# Fitting a minibinder to a helical surface of mixed chemistry

How does a small protein grip a surface where oily side chains lie among acids, histidines and a lysine? Covering nonpolar groups is generally favorable, but covering polar ones strips away their water, a cost that new partners must repay. That is the problem posed by this mostly helical site on the PTS lactose/cellobiose transporter subunit IIA from Collinsella.

Target sequence: MTDEEVVMNLIVPAGTAKSAAIESIAAARKHDFERAEQLLAKADAAIVDAHEHQSESIRAVLNGEEDSGVSLIMVHGQDHLMNAITTIDLARQIVGLLHELSE

Starting binder, 93 residues: SDDDDDDDDDEEKLELFESLLESMAEFADRAEEEGFASSDEVRQKIRRYVSKIIKLIKKGVPGAEEVLKKEIKKTKGELAKLILEAFLSIISV

A model of the two together, with the target as the first chain:
């Protein structure tokens, strides 16, 4: 992946996912659980696309189609992707708890 | 002698770099606040900023790292901050 591709295919989706997950908590605090679930779904979708791009890059290296080096920006992108996944998981638990408490 | 104007060109590149960072960050923050961060139109505009900013980083703009760190500190939105931090990683390589 080029530096631009890492930013657009890993970093931007990770930021979008984190933003949507945080907003899902805000929506749940306002008792808008339908919107909270929509936001969590958007966050999940953004992460799936980022994972596919990373898997394709790894397969290309393993197949000898690209150089085998791991760039520092790809490591940074992977860190943010994992952070976004953790943020989504925690946000889902918080939304679920807020929903339970509202009933 | 070659007492030239390289400093003026570097200063112009640094001012352009800072302007692009500020514009991209403001756009991304607004898109995030208004709920448009996932739209194709927002992503295309962010990509255009990203392309220009990476080109300047690759040319080697003296002072770019300090300007970038300043922009990161004043940026509050998650999307813009992550993009700016990615640029810092590119400069470090």
């Amino acid at each position: 992946m080029t530096d631009e591709e890492v930013v657009m295919n890993l970093i931007v989706p990770a930021g979008t996912a984190k933003s949507a997950a945080i907003e899902s908590i805000a929506a749940a605090r306002k008792h808008d659980f339908e919107r909270a679930e929509q936001l969590l779904a958007k966050a999940d979708a953004a992460i799936v696309d980022a994972h596919e791009h990373q898997s394709e890059s790894i397969r290309a290296v393993l197949n000898g189609e690209e150089d085998s080096g791991v760039s520092l920006i790809m490591v940074h992108g992977q860190d943010h992707l994992m952070n976004a996944i953790t943020t989504i998981d925690l946000a889902r638990q918080i939304v679920g708890l807020l929903h339970e408490l509202s009933e | 002698s070659d007492d030239d104007d390289d400093d003026d060109d570097d200063e112009e590149k640094l001012e352009l770099f800072e302007s692009l960072l500020e514009s991209m960050a403001e756009f991304a923050d607004r898109a995030e606040e208004e709920g448009f961060a996932s739209s194709d139109e927002v992503r295309q505009k962010i990509r255009r900023y990203v392309s220009k900013i990476i080109k300047l980083i690759k040319k080697g703009v003296p002072g770019a790292e300090e300007v970038l760190k300043k922009e990161i500190k004043k940026t509050k939105g998650e999307l813009a901050k992550l993009i700016l931090e990615a640029f810092l990683s590119i400069i470090s390589v």

Every structure and binding outcome here comes from computational prediction rather than measurement. Each candidate is made from, and compared with, the best design so far, called the reference. Mutations are always in the binder, and target residues are identified as such.

## Helix 4 and the contacts around it

Q: True or false: glutamate 32 to lysine, with alanine 86 to glutamate, strengthens predicted binding.

A: False; predicted binding gets weaker. On binder helix 1, Glu32 hydrogen bonds to target Ser19, which lysine only grazes. On helix 4, Ala86 rests against target Ile11, and glutamate reaches target Val7 too. Either the lost bond or a charge among oily groups could be responsible.

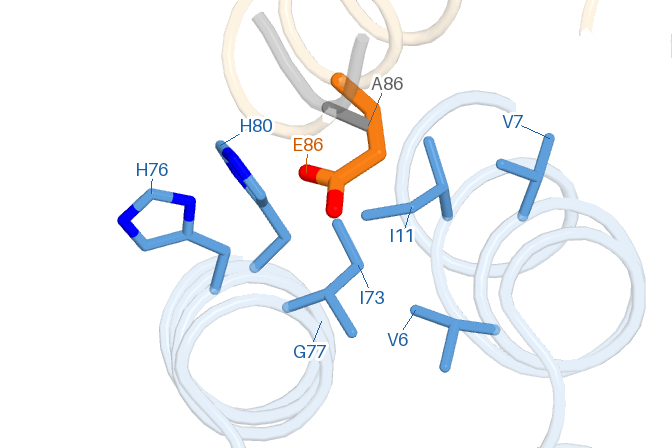
Alanine 86 to glutamate, with the old side chain gray, the new one orange, and target residues including Val7 and Ile11 blue. These views use one predicted model apiece and draw its polar contacts as dashes; the description keeps to bonds found in a majority of the models.

Q: Does alanine 86 to arginine weaken or strengthen modelled binding?

A: It weakens it. Arginine spreads across target Val7, Ile11, Ile73 and His76, hydrogen bonding to the Ile73 backbone. Meanwhile, binder Leu82, Ser89 and Ile90 lose contact with target Ala14, His76 and Ile73, respectively. The long side chain seems to crowd out its neighbors.

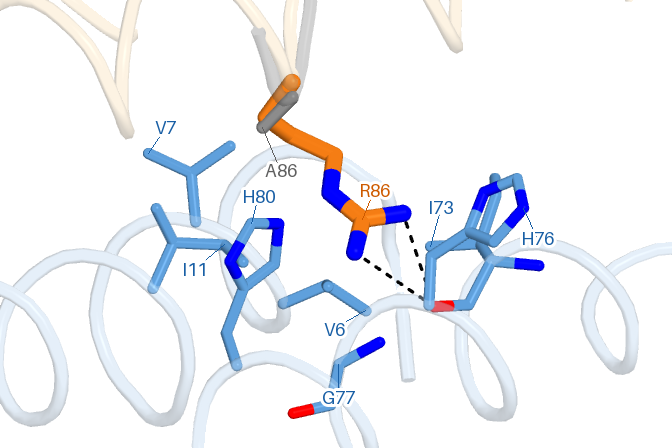
Alanine 86 to arginine, among target Val7, Ile11, Ile73 and His76.

Q: Is predicted binding gained or reduced with glutamate 32 to aspartate and serine 38 to glutamate?

A: Neither; it's about the same, and the reference stays. The shorter Asp32 keeps the hydrogen bond to target Ser19. In a binder loop, Ser38 only skims target Thr16, while Glu38 lies against target Thr16 and Lys42, with no evident net benefit.

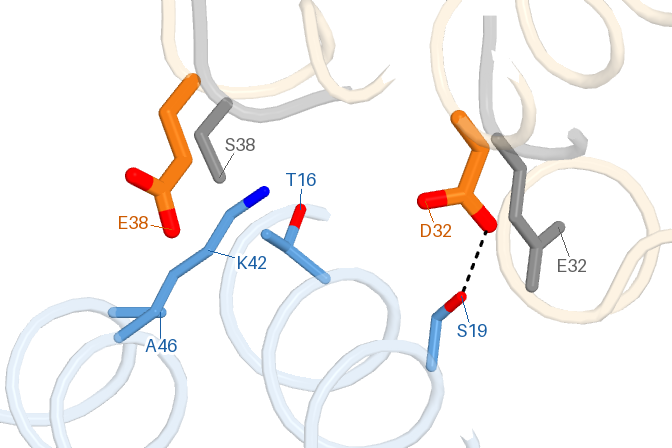
Serine 38 to glutamate and glutamate 32 to aspartate, with target Thr16, Ser19 and Lys42.

Q: Does isoleucine 54 to lysine, with leucine 79 to methionine, improve predicted binding, or is it a liability?

A: It's a large liability. In the reference, Ile54 on helix 2 lies against target Asp3 and Glu4, and Leu79 on helix 4 covers target Val12 and Gly15. The candidate cannot be placed reliably on the target, so its contacts offer no explanation.

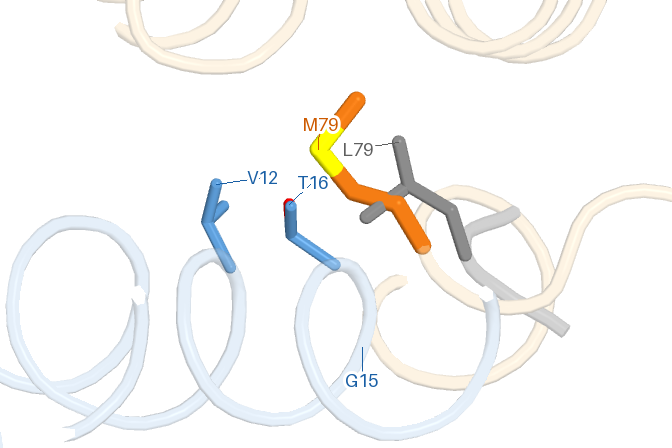
Leucine 79 to methionine, beside target Val12, Gly15 and Thr16.

Q: Is arginine 47 to tyrosine, with valine 93 to isoleucine, predicted to be affinity-enhancing, affinity-reducing or neutral?

A: Affinity-reducing. On helix 2, Tyr47 still touches target Glu4 and Met8 but cannot form arginine's salt bridge to that glutamate. At the binder's tip, Ile93 loses valine's contact with target Leu72. Either loss may matter.

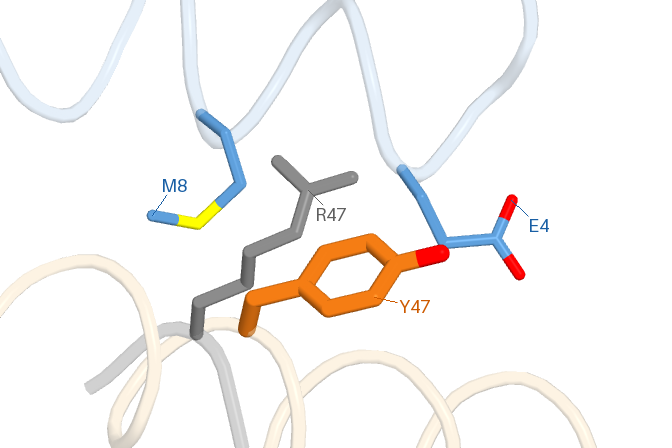
Arginine 47 to tyrosine, beside target Glu4 and Met8.

## Around the target's lysine and histidines

Q: True or false: leucine 82 to aspartate, with serine 89 to valine, strengthens predicted binding.

A: True, predicted binding improves, and both helix 4 mutations enter the reference. Leu82 touches target Ala14 and His80; Asp82 keeps the histidine contact and takes over binder Glu78's salt bridge to target Lys18. Ser89 meets only target His76, whereas Val89 also reaches target Leu72 and Ile73. Charge pairing and nonpolar packing are both plausible contributors.

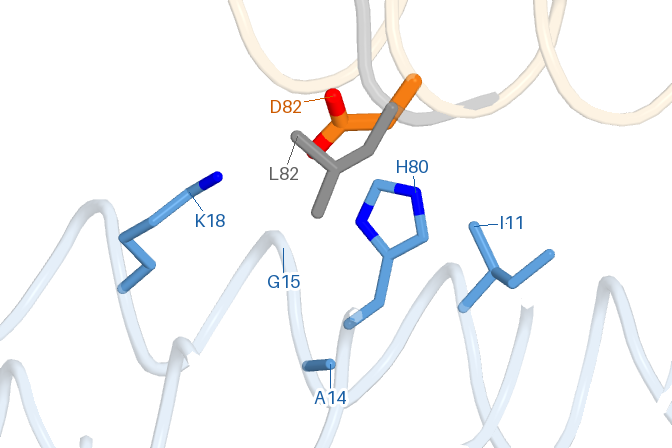
Leucine 82 to aspartate, with target Ala14, Lys18 and His80.

Q: Do serine 38 to threonine and glutamate 85 to proline weaken or strengthen computed binding?

A: They weaken it greatly. The original residues only brush target Thr16 and His76, respectively, and the candidate yields no trustworthy bound arrangement. Proline lacks the backbone hydrogen that a helix relies on and may distort helix 4, though its effect is not isolated.

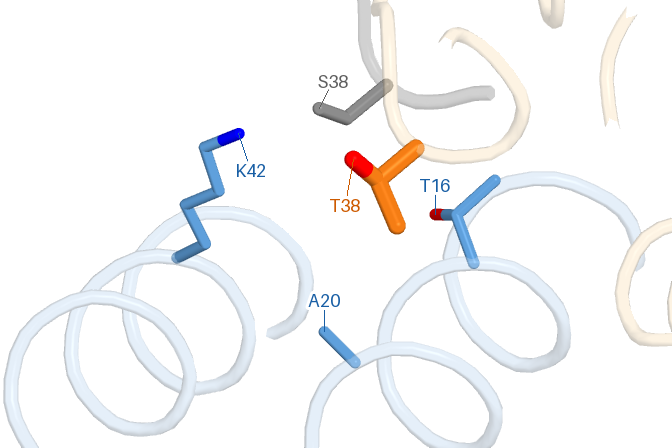
Serine 38 to threonine, laid onto the reference pose near target Thr16, Ala20 and Lys42.

Q: Is modelled binding gained or reduced with glutamate 32 to leucine and aspartate 82 to tyrosine?

A: Neither; it's essentially unchanged, and the mutations are dropped. Leu32 touches target Ser19 without the hydrogen bond. Tyr82 gives up the salt bridge but covers target Ala14, Gly15, Lys18 and His80 and hydrogen bonds to target Asn83. Binder Glu78 pairs with target Lys18 again, so gains may offset losses.

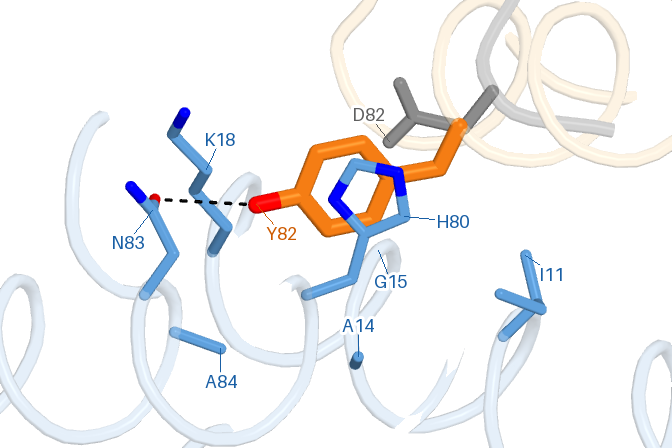
Aspartate 82 to tyrosine, among target Ala14, Lys18, His80 and Asn83.

Q: Does valine 50 to isoleucine, with valine 89 to tryptophan, improve predicted binding, or is it a liability?

A: It's a liability. Trp89 hydrogen bonds to target His76 but leaves target Leu72 and Ile73. On helix 2, Ile50 keeps valine's contacts with target Val7 and Met8, yet binder Arg43 loses its hydrogen bond to that methionine and Ile46 its packing there. The added bulk may shift the fit.

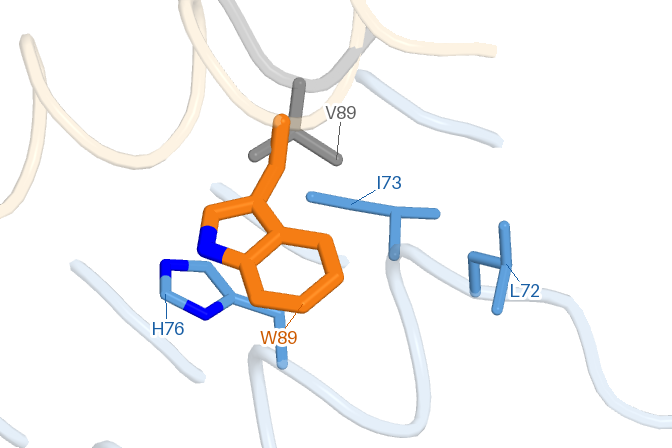
Valine 89 to tryptophan, beside target Leu72, Ile73 and His76.

## The two ends of the interface

Q: Is valine 93 to glutamine predicted to be affinity-enhancing, affinity-reducing or neutral?

A: Affinity-enhancing, and it joins the reference. Valine simply leans on target Leu72. Glutamine rests against target Ile73 and hydrogen bonds to both its backbone and target Asp3. This mutation acts alone, and its amide probably helps by linking two separate stretches of the target.

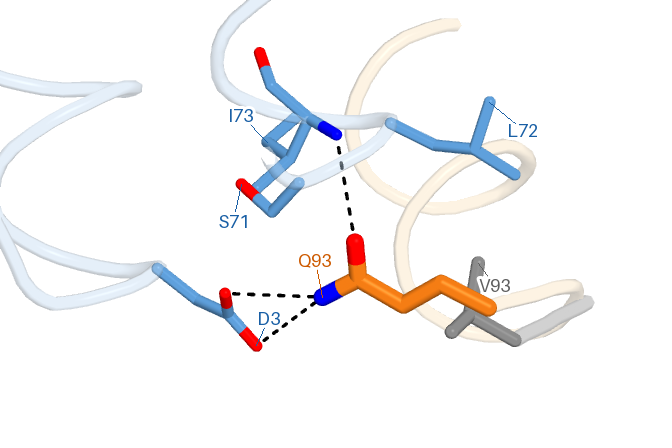
Valine 93 to glutamine, with target Asp3, Leu72 and Ile73.

Q: True or false: alanine 37 to isoleucine, with glutamate 78 to isoleucine, strengthens computed binding.

A: True, and both are carried forward. Glu78 on helix 4 now hardly reaches target Lys18, whereas Ile78 settles against target Lys18 and Ser19, perhaps exploiting lysine's hydrocarbon stem. Loop residue 37 goes from no stable contact to brushing target Thr16 and Ser19. Binder Lys58, Leu79 and Ala86 also gain packing, so the benefit may be distributed.

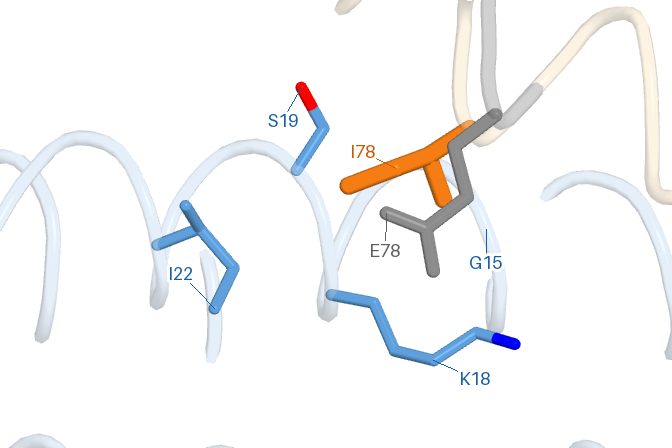
Glutamate 78 to isoleucine, near target Lys18, Ser19 and Ile22.

## Along the target's first helix

Q: Do arginine 43 to methionine and isoleucine 46 to tryptophan weaken or strengthen predicted binding?

A: They weaken it. On helix 2, Met43 cannot replace arginine's hydrogen bond to the target Met8 backbone. Trp46 keeps target Met8 and adds target Val12, and binder Phe36 gains contacts, but Gln93 loses a hydrogen bond that the reference makes to the target Leu72 backbone. Extra packing apparently fails to repay the polar losses.

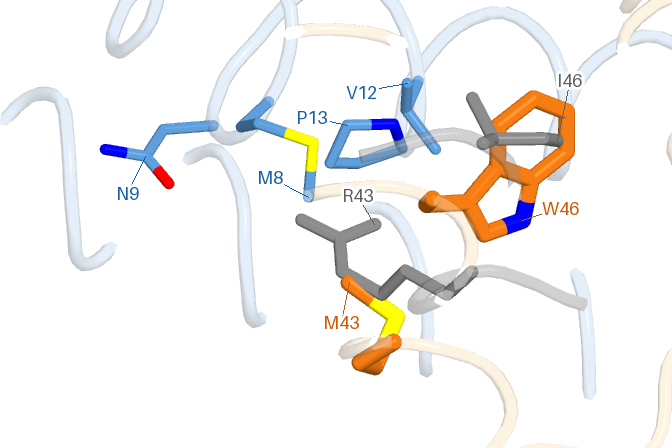
Arginine 43 to methionine and isoleucine 46 to tryptophan, beside target Met8 and Val12.

Q: Is modelled binding gained or reduced with isoleucine 83 to phenylalanine and glutamine 93 to alanine?

A: Sharply reduced. Phe83 on helix 4 keeps target Val12 and adds target Val7, but Ala93 forfeits the hydrogen bonds to target Asp3 and the backbone of target Leu72 and Ile73. That fits glutamine's earlier benefit, although the ring may carry its own cost.

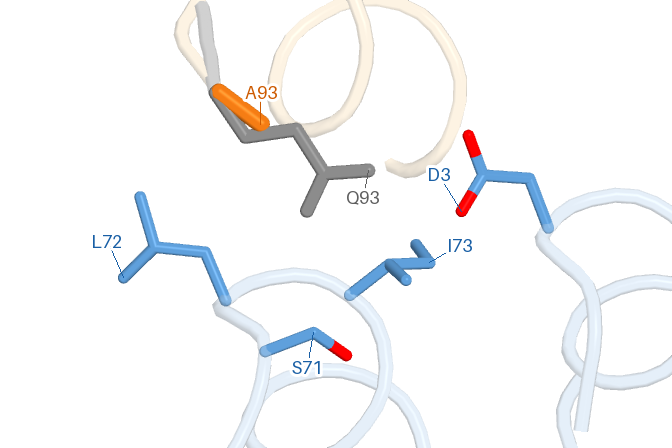
Glutamine 93 to alanine, with target Asp3, Leu72 and Ile73.

Q: Does arginine 47 to methionine, with valine 50 to tyrosine, improve predicted binding, or is it a liability?

A: It's a severe liability. Met47 preserves arginine's contact with target Met8. Position 50 keeps target Val7 but trades Met8 for target Glu4, while binder Ile54 loses its packing on target Asp3 and Glu4, and Lys58 on that aspartate. The ring may be prying helix 2 away.

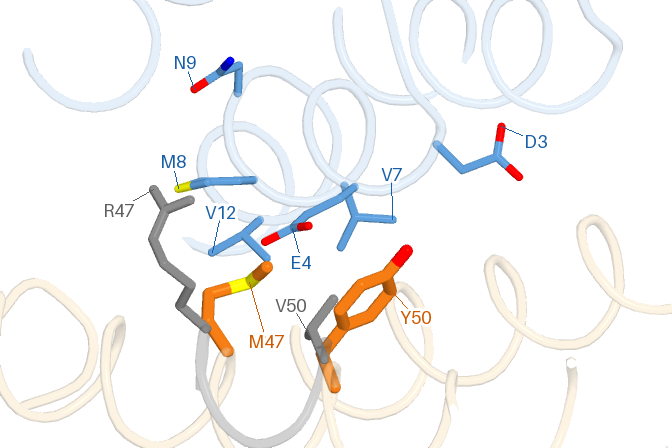
Valine 50 to tyrosine and arginine 47 to methionine, near target Glu4, Val7 and Met8.

Q: Is isoleucine 78 to serine, with isoleucine 90 to phenylalanine, predicted to be affinity-enhancing, affinity-reducing or neutral?

A: Strongly affinity-reducing. Little Ser78 lets go of target Lys18 and Ser19. Farther along helix 4, Phe90 keeps target Asp3 but loses target Ile73, and binder Gln93 loses its hydrogen bonds to both. With both ends disturbed, the blame cannot be assigned.

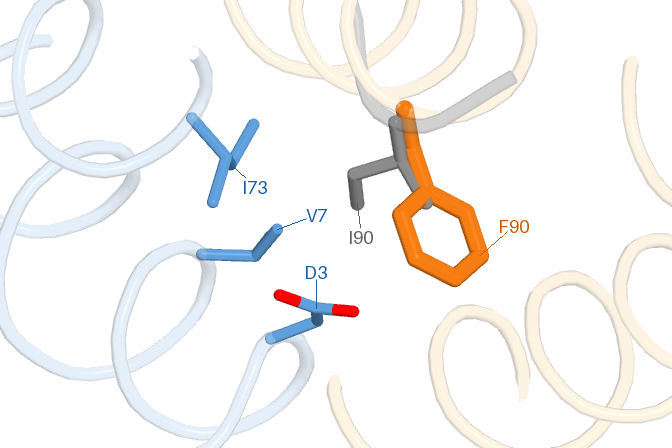
Isoleucine 90 to phenylalanine, among target Asp3, Val7 and Ile73.

Q: True or false: lysine 58 to asparagine, with alanine 86 to tryptophan, strengthens predicted binding.

A: False; predicted binding gets much weaker. On helix 2, Asn58 loses lysine's salt bridge to target Asp3. Trp86 extends beyond target Ile11 to Val6, Val7, Ile73 and His76, but binder Val89 leaves target Leu72 and Ile73, and Gln93 loses its bond to target Asp3. This resembles the apparent crowding by Arg86.

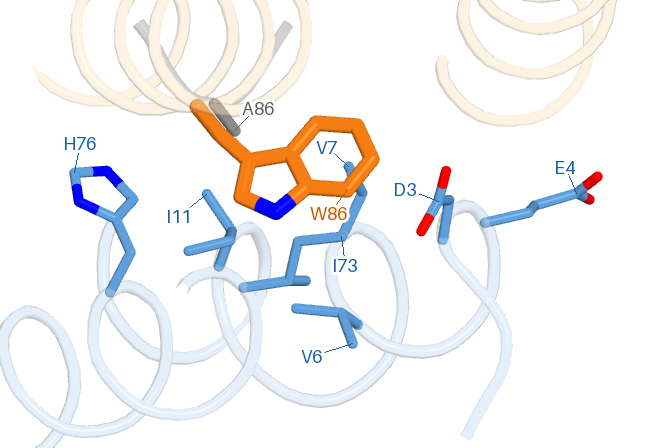
Alanine 86 to tryptophan, among target Val6, Val7, Ile11, Ile73 and His76.

Q: Do glutamate 32 to lysine and glutamine 93 to tyrosine weaken or strengthen computed binding?

A: They weaken it. Lys32 again gives up the hydrogen bond to target Ser19. Tyr93 merely skims target Asp3 and Leu72, making none of glutamine's hydrogen bonds, so its rigid ring seems a poor substitute for a flexible amide.

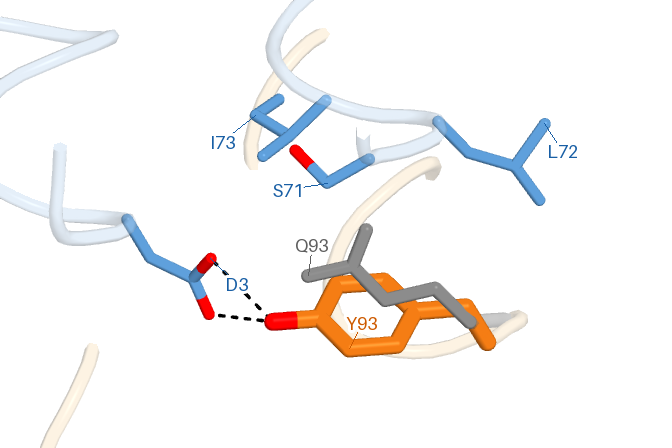
Glutamine 93 to tyrosine, with target Asp3, Leu72 and Ile73.

## The interface as a whole

The best design combines leucine 82 to aspartate, serine 89 to valine, valine 93 to glutamine, alanine 37 to isoleucine and glutamate 78 to isoleucine. It is predicted to bind far better than the start, with a confidently modelled interface.

Its sequence: SDDDDDDDDDEEKLELFESLLESMAEFADRAEEEGFISSDEVRQKIRRYVSKIIKLIKKGVPGAEEVLKKEIKKTKGILAKDILEAFLVIISQ

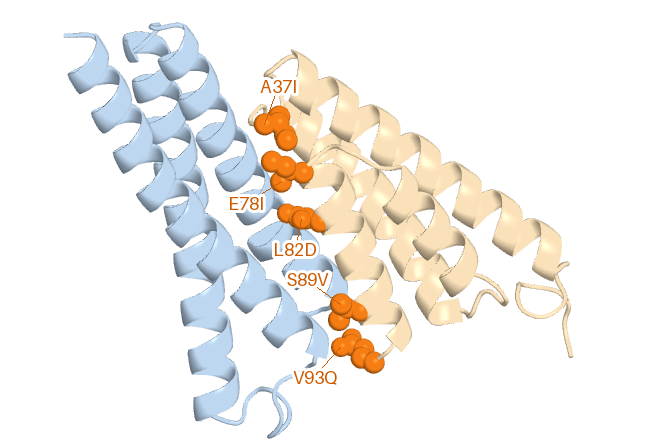
The whole complex, with the target pale blue, the binder pale orange, and side chains changed from the start as orange spheres.

The predictions favor a center of modestly sized nonpolar side chains. Binder Ile46 and Val50 cover target Met8, Leu79 and Ile83 meet target Val12, little Ala86 faces target Ile11, and Val89 and Ile90 share target Ile73. Binder Ile54 and Ile78 extend the packing onto polar residues.

Around that center, they favor matched polar partners. Gln93 has the clearest support, linking target Asp3 to the backbone of target Leu72 and Ile73. Paired mutations also point to Lys58 for target Asp3, Arg43 for the target Met8 backbone, and an acid at binder position 32 for target Ser19. Asp82 pairs with target Lys18, although tyrosine is tolerated there alongside binder Leu32 and Glu78.

The predictions disfavor large or charged replacements for binder Ala86. With less certainty, since the mutations come in pairs, they also argue against proline in helix 4 and aromatic rings at binder positions 50, 89 and 90. On this target, a side chain's extra contacts seem to count for little when its neighbors lose theirs.